# An Antibody Fv on the Helix and Loop Surface of a DUF493 Protein

The surface covered by this binder is a mixed one: polar residues on helices and loops lie beside a small hydrophobic area near the end of the chain. It belongs to a DUF493 family protein from Bacteroidota, and the binder is an antibody Fv, a paired VH and VL. Structures and outcomes alike are computed; nothing here reports a laboratory measurement.

Target sequence: MDQDKLNQLRAKLDEVHQWPAVYMFKFILPNDHQKILHLKGLFNESVEFREQLSRNGNYVSITVKELVLNADTVFERYTHASKIEGIISL

Starting design: VH: EVQLQQSGAELVKAGASVKLSCPASGLTLDDDDSHWVKQRPEQGLEWIGRIFPALGETKFDPKFQGKATITADTSSNTAYLQLSSLTSEDTAVYYCARDDLSYLAYWGQGTTLTVSS VL: DIQMTQSSSSFSVSLGDRVTITCKATEDVIKNVAWYQQKPGSAPRLLISGASTRATGVPSRFSGSGSGKDYTLSITSLQTEDVATYYCQQSWFSPSTFGGGTKLEIK

Co-folded model of the target and the binder:
């Protein structure tokens, strides 16, 4: 993602949030124990995760709320999560 | 019984576009990723990308960004691969596959694409 | 991108042999490795998922093992129908990547 698009996304997030803020992240990924643990490891140890299996059990939806200091932290979380094969960031 | 019955062989001129289809039966598109894999003659396998049909979300190997487009039609249970600006490097067999926890458990028979000058 | 390297492009084998095919990843792929069998003119067939889990209908003479960067597919008591090309694939990192393949040929 080029810097101009990042600046536009940052500005949009800054318009709707006063930082620090609790940001809700939502993902869909394969129901693979290690991928799920890796995703959870990207977040603060004190956060809670809500998980829901897909109809056939092959995918899991994960929701997490985390206090973030700025829009760049939101981008960092999504960037690191995006490296997991099979993940969808919502 | 799961079947991925890919569209038939294509002979297409360089510079044109082609859209390959992968209708499925015995498996619903809405919960699992559809994948596309390229194999040039006498060569190995290359992952092109995937689509999560319920949301229309796609992911590609960067080598295919701008070359490949993946779509799905959940009402017809069909995944599609479109290739643009065809060159001789695009001559290959193209497989669709469906995953089971990111492992490609079900494969179509392949569609042979030949790009002529 | 993560490279998956199969060090041998081919093996000459005899019926009844034990064959070991190796695959090395450039990074730890946390056992997210699959093995596929492909015969000429046919689509690949999934043999092993998660480094060591046999797919349904795959004979027990096929087994997978490994961790970290190093993974193996073993075939015991080689049969004629096992003559094929074998590919590994990692699915931990996006984009997913295949090894270059290892072809088994009868002596």
């Amino acid at each position: 993602m080029d810097q101009d698009k990042l600046n536009q996304l940052r500005a949009k997030l800054d318009e709707v949030h006063q930082w620090p803020a609790v940001y809700m992240f939502k993902f869909i990924l394969p129901n693979d124990h290690q991928k799920i643990l890796h995703l959870k490891g990207l977040f603060n140890e004190s956060v809670e995760f809500r998980e829901q299996l897909s109809r056939n059990g092959n995918y899991v939806s994960i929701t997490v709320k985390e206090l973030v200091l700025n829009a760049d932290t939101v981008f960092e979380r999504y960037t690191h999560a995006s490296k997991i094969e099979g993940i969808i960031s919502l | 019984e799961v079947q991925l019955q890919q569209s038939g062989a294509e002979l297409v001129k360089a510079g044109a576009s082609v859209k390959l289809s992968c209708p499925a039966s015995g498996l619903t598109l809405d919960d699992d990723d559809s994948h596309w894999v390229k194999q040039r003659p006498e060569q190995g396998l290359e992952w092109i990308g995937r689509i999560f049909p319920a949301l229309g979300e796609t992911k590609f190997d960067p080598k295919f960004q701008g070359k490949a487009t993946i779509t799905a039609d959940t009402s017809s249970n069909t995944a599609y691969l479109q290739l643009s600006s065809l060159t001789s490097e695009d001559t290959a067999v193209y497989y669709c596959a469906r995953d089971d926890l990111s492992y490609l458990a079900y494969w179509g028979q392949g569609t042979t694409l030949t790009v002529s000058s | 991108d993560i490279q998956m390297t199969q060090s041998s492009s081919s093996f000459s084998v005899s019926l009844g042999d034990r064959v070991t095919i190796t695959c090395k990843a450039t990074e730890d792929v946390i056992k997210n490795v699959a093995w596929y069998q492909q015969k000429p003119g046919s689509a690949p067939r999934l043999l092993i998922s998660g480094a060591s889990t046999r797919a349904t209908g795959v004979p027990s003479r096929f087994s997978g093992s490994g961790s970290g960067k190093d993974y193996t597919l073993s075939i015991t008591s080689l049969q004629t129908e096992d003559v094929a090309t074998y590919y590994c694939q990692q699915s931990w990192f996006s984009p997913s990547t295949f090894g270059g393949g290892t072809k088994l040929e009868i002596k």

Numbering runs sequentially along each chain. The prefixes H: and L: mark the binder's heavy and light chains; residues without a prefix are the target's. In the starting model, H:R50 forms a salt bridge with E85, H:D30 forms another with R55, and CDR-L3 lies over Q34, K35, H38 and E85. Each round applies substitutions to the template, the best design so far.

## The light chain beside E85 and Q34

The L:S96→F variant is predicted to be a far weaker binder than the template, which stays unchanged. L:S96, in CDR-L3, is a small polar residue resting against E85. The model finds no reliable placement for the phenylalanine, so its contacts cannot be read. A bulky, nonpolar ring probably suits the space beside an acid poorly.

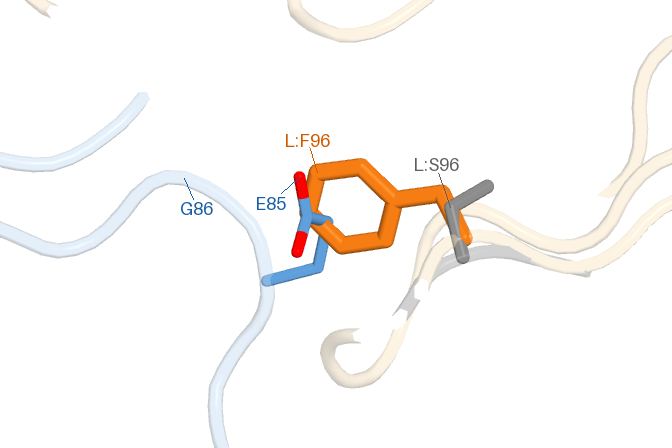
L:S96→F laid onto the earlier design's pose, with the old side chain gray, the new one orange, and target residues E85 and G86 blue. Throughout, dashed lines are the polar contacts of just the one model drawn; some don't hold up in repeat predictions, and the text doesn't count them.

With L:I30→F, the variant's engagement with the target likely fades, and the template is kept. L:I30, in CDR-L1, sits against Q34. The variant's pose is too uncertain to show what replaces that contact; the larger aromatic ring may simply be a poor match for a polar glutamine.

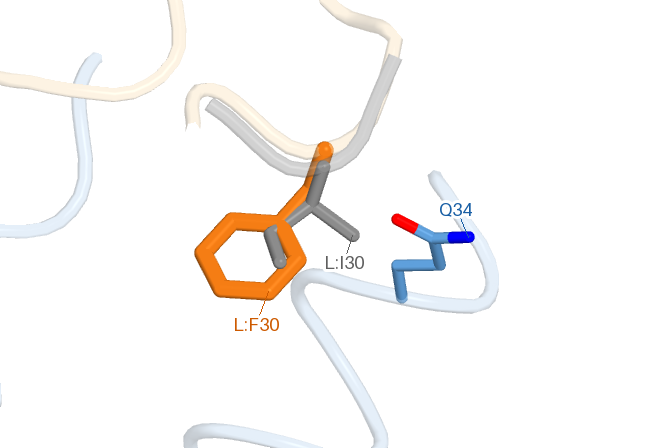
L:I30→F beside target residue Q34.

## Heavy-chain charges near R55 and E85

When H:D31→P/R50→I/Y103→E is applied, contact with the target should weaken greatly, so the template stands. H:D31 (CDR-H1) lies against N56. H:R50 (CDR-H2) pairs with E85, touches G86 and hydrogen-bonds to the backbone of I87, while H:Y103 (CDR-H3) has no steady contact. The variant has no trustworthy pose. Isoleucine cannot replace arginine's charge opposite E85, a likely contributor, but the three effects cannot be separated.

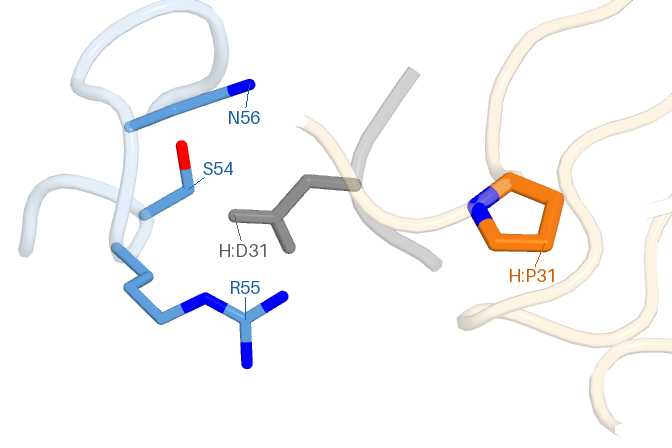
H:D31→P laid onto the earlier design's pose, near target residues S54, R55 and N56.

## L:94 between K83 and E85

L:S94→P likely disfavors complex formation, by a large margin, and is not carried forward. L:S94, in CDR-L3, shares a backbone-to-backbone hydrogen bond with K83, and its side chain bonds to and rests on E85. The model gives no dependable view of the proline. Since proline has no hydroxyl, the side-chain bond to E85 is presumably lost.

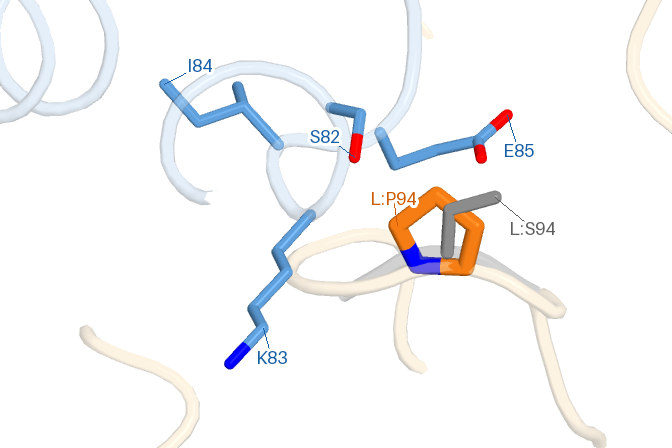
L:S94→P laid onto the earlier design's pose, near target residues S82, K83, I84 and E85.

The L:S94→H variant is likewise expected to be a far weaker binder than the template, which remains in place. The same serine contacts with K83 and E85 are at stake, and again the new pose cannot be trusted. Histidine is polar but much larger than serine, so size is a plausible problem.

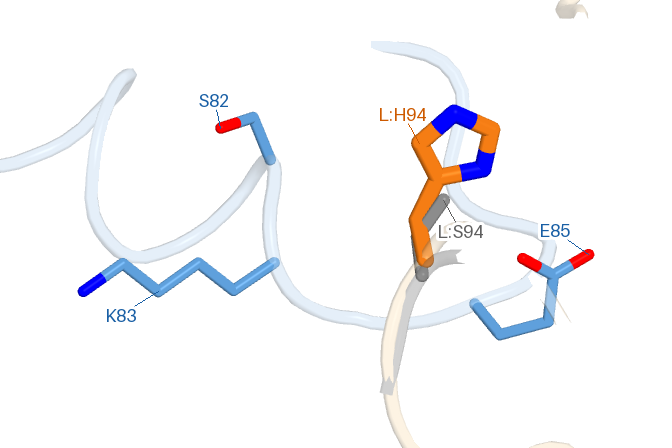
L:S94→H beside target residues S82, K83 and E85.

With H:D33→A/L:S94→K, the variant's engagement with the target likely fades sharply, and the template is retained. H:D33, in CDR-H1, hydrogen-bonds to Y59, a bond alanine's side chain cannot make. Lysine replaces the small serine with a long, positively charged chain near K83. Either change could contribute; with no confident model of the pair, neither can be singled out.

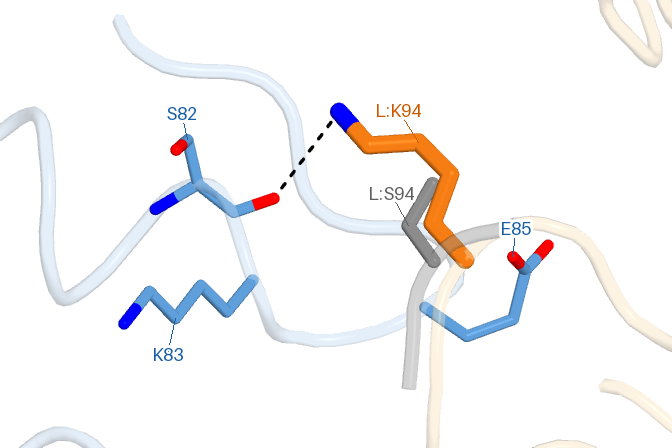
L:S94→K beside target residues S82, K83 and E85.

## H:33 over Y59 and I88

When H:D33→M/L:R54→L is applied, contact with the target should strengthen greatly, and both substitutions enter the template. H:D33 gives up its hydrogen bond to Y59, and H:M33 instead packs against Y59, G86 and I88. L:54, in CDR-L2, has no steady contact before or after. The nonpolar methionine probably suits this hydrophobic area better than a charged aspartate, although the pair is not tested apart.

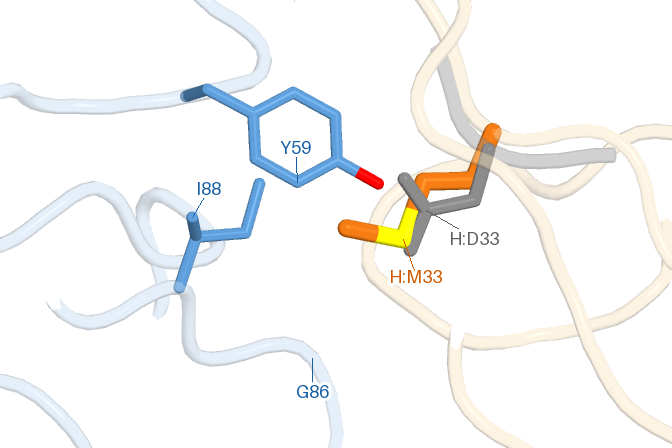
H:D33→M beside target residues Y59, G86 and I88.

## The tip of CDR-L3 and the edge of CDR-H1

L:F93→R likely disfavors complex formation strongly, so the template keeps its phenylalanine. At this CDR-L3 position both side chains make only slight contact with K83 and E85. Elsewhere, H:D32 loses a hydrogen bond to N56. These differences are small beside so large a predicted drop, and the contacts leave most of it unexplained.

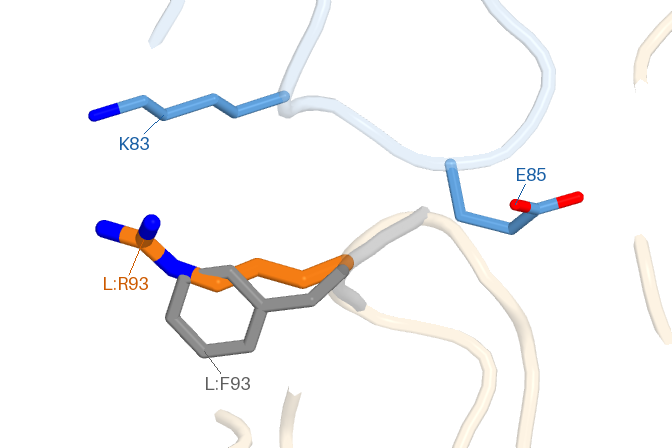
L:F93→R beside target residues K83 and E85.

The H:D31→E variant is predicted to be about equal to the template in binding, and aspartate stays. In the current model H:D31 packs on N56 and hydrogen-bonds to both its side chain and its backbone; H:E31 keeps only the packing. Both residues are acidic, and that shared charge near R55 may be why the exchange costs so little.

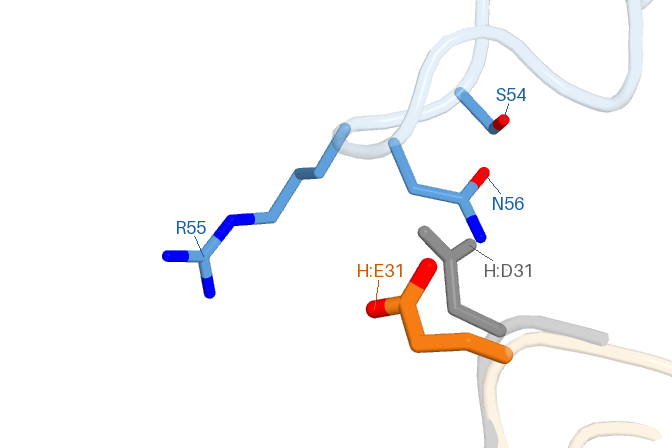
H:D31→E beside target residues S54, R55 and N56.

With L:W92→Y, the variant's engagement with the target likely intensifies, and tyrosine joins the template. Both residues, in CDR-L3, pack on Q34, K35 and H38 and share a backbone-to-backbone hydrogen bond with E85. Tyrosine adds a side-chain bond to H38, while H:D31 loses its bond to N56 and H:R50 its packing on G86. Keeping an aromatic ring while adding a hydroxyl plausibly outweighs those losses.

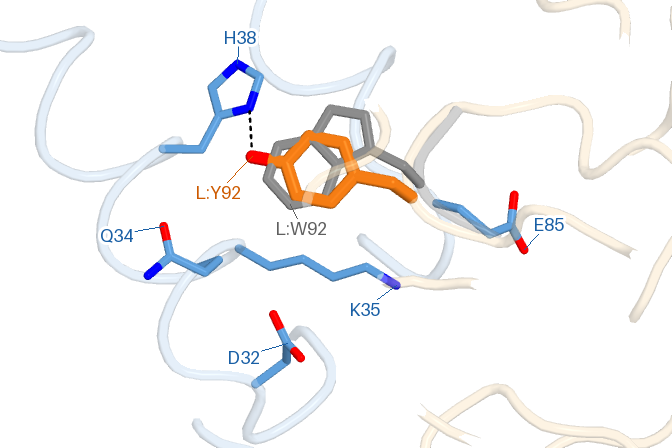
L:W92→Y beside target residues D32, Q34, K35, H38 and E85.

## CDR-H3 and the asparagine loops

When H:L101→R is applied, contact with the target should strengthen, and arginine is carried forward. H:L101, in CDR-H3, packs on N58 alone; H:R101 reaches P30 and N31 as well, and H:R50 regains its packing on G86. A long, polar side chain probably fits the asparagines here better than a greasy leucine.

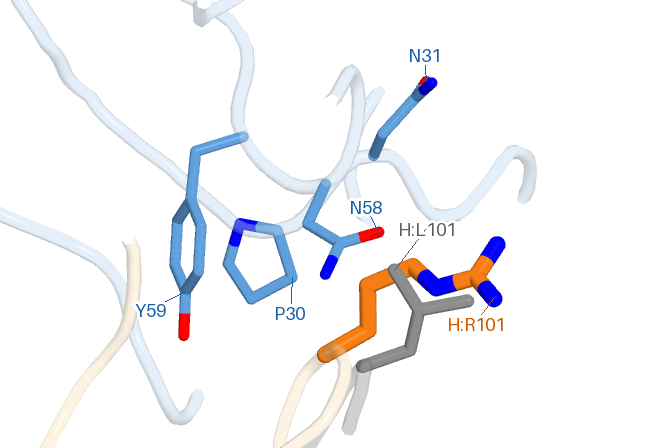
H:L101→R beside target residues P30, N31, N58 and Y59.

H:D31→E/D100→E/L:I30→E likely favors complex formation, and all three glutamates enter the template. H:E31 keeps the salt bridge with R55 and the packing on N56 that aspartate has in this model. H:100, in CDR-H3, touches N58 only lightly either way, and L:E30 still packs on Q34. L:Y92 gains a hydrogen bond to the backbone of Q34, while H:R101 leaves P30. A polar residue beside Q34 may help, but the gain belongs to the set and cannot be divided.

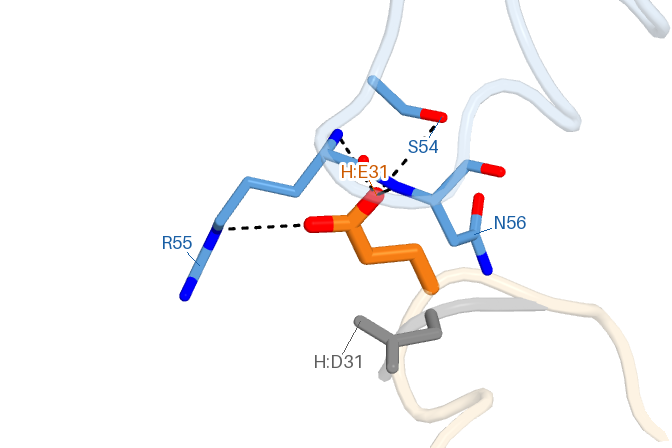
H:D31→E beside target residues S54, R55 and N56.

## CDR-H2 on I88

The H:L55→I variant is expected to be about equal to the template in binding, so leucine remains. Either residue, in CDR-H2, packs on I88. The two are nonpolar and alike in size, which fits the level result, even though L:Y92 loses its hydrogen bond to the backbone of Q34.

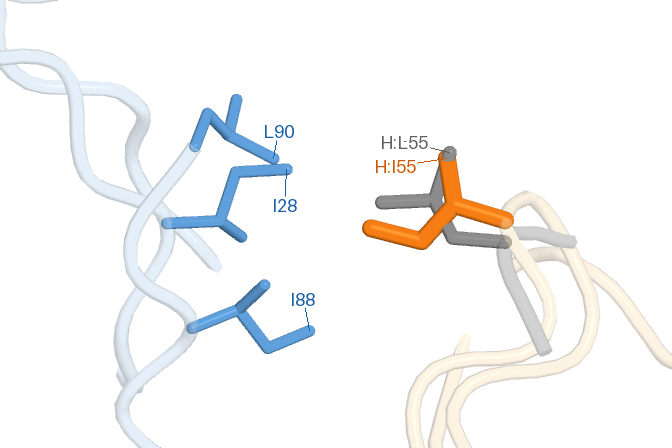
H:L55→I beside target residues I28, I88 and L90.

## CDR-L3 across K83, E85 and H38

With L:S94→D, the variant's engagement with the target likely fades severely, and serine stays. The backbone pairing with K83 survives, but the side chain's bond to E85 and its packing there disappear. H:R50 also loses its salt bridge with E85 and its contact with G86, and H:W47 comes away from E85. New contacts from H:F52 to I28 and H:S102 to E85 do not make up for this. Repulsion between two acids is the likely cause.

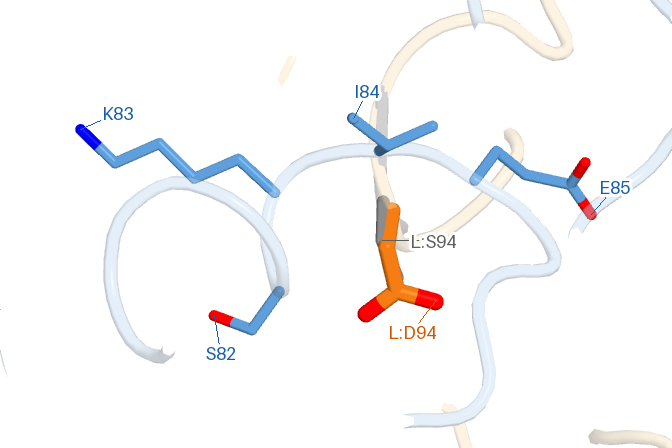
L:S94→D beside target residues S82, K83, I84 and E85.

When H:L29→V/L:Y92→L/S96→Q is applied, contact with the target should weaken greatly, and none of the three is kept. H:29, in CDR-H1, makes no steady contact either way. L:L92 still packs on H38 and keeps the backbone pairing with E85, but loses its contacts with Q34 and K35 and its side-chain bond to H38. L:Q96 gains a hydrogen bond to E85, and H:R50 loses its bond to the backbone of I87. Leucine has neither ring nor hydroxyl, a probable factor, though the set is not separated.

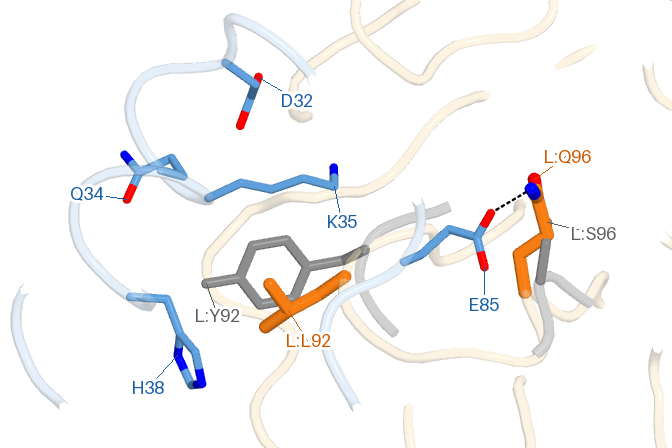
L:Y92→L/S96→Q beside target residues D32, Q34, K35, H38 and E85.

## What this surface wants from a binder

The best design is therefore the template carrying H:D31→E, H:D33→M, H:D100→E, H:L101→R, L:I30→E, L:R54→L and L:W92→Y. It is predicted to bind far more strongly than the starting design.

Final design: VH: EVQLQQSGAELVKAGASVKLSCPASGLTLDEDMSHWVKQRPEQGLEWIGRIFPALGETKFDPKFQGKATITADTSSNTAYLQLSSLTSEDTAVYYCARDERSYLAYWGQGTTLTVSS VL: DIQMTQSSSSFSVSLGDRVTITCKATEDVEKNVAWYQQKPGSAPRLLISGASTLATGVPSRFSGSGSGKDYTLSITSLQTEDVATYYCQQSYFSPSTFGGGTKLEIK

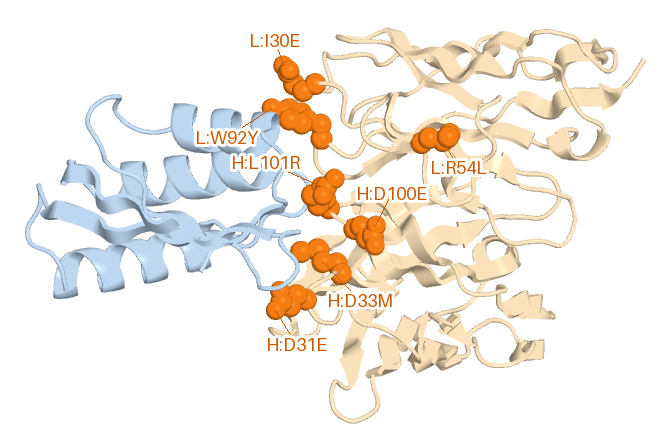
The whole final complex, with the target pale blue, the binder pale orange, and side chains that differ from the start as orange spheres.

The predictions favor a binder that matches each part of this mixed surface in kind. Near Y59, G86 and I88 they favor a nonpolar side chain: methionine at H:33, with the reservation that it arrives alongside L:R54→L, and leucine or isoleucine at H:55. Near R55 they favor an acid at H:31, where aspartate and glutamate perform alike when exchanged alone. Arginine is preferred to leucine at H:101, beside N31 and N58.

E85 is the demanding point. The models pair it with the positive charge of H:R50, which is best kept, although its replacement is tested only within a set. They also favor the small, hydroxyl-bearing serine at L:94: proline, histidine and aspartate each fare far worse alone, as does lysine in combination. Phenylalanine at L:96 is best avoided, and so is arginine at L:93, for reasons the contacts do not reveal.

Over Q34, K35 and H38, tyrosine at L:92 is favored over tryptophan, and leucine there appears only in a set that fares far worse. At L:30 phenylalanine is disfavored, while glutamate belongs to a set that improves the prediction, so its own share remains open.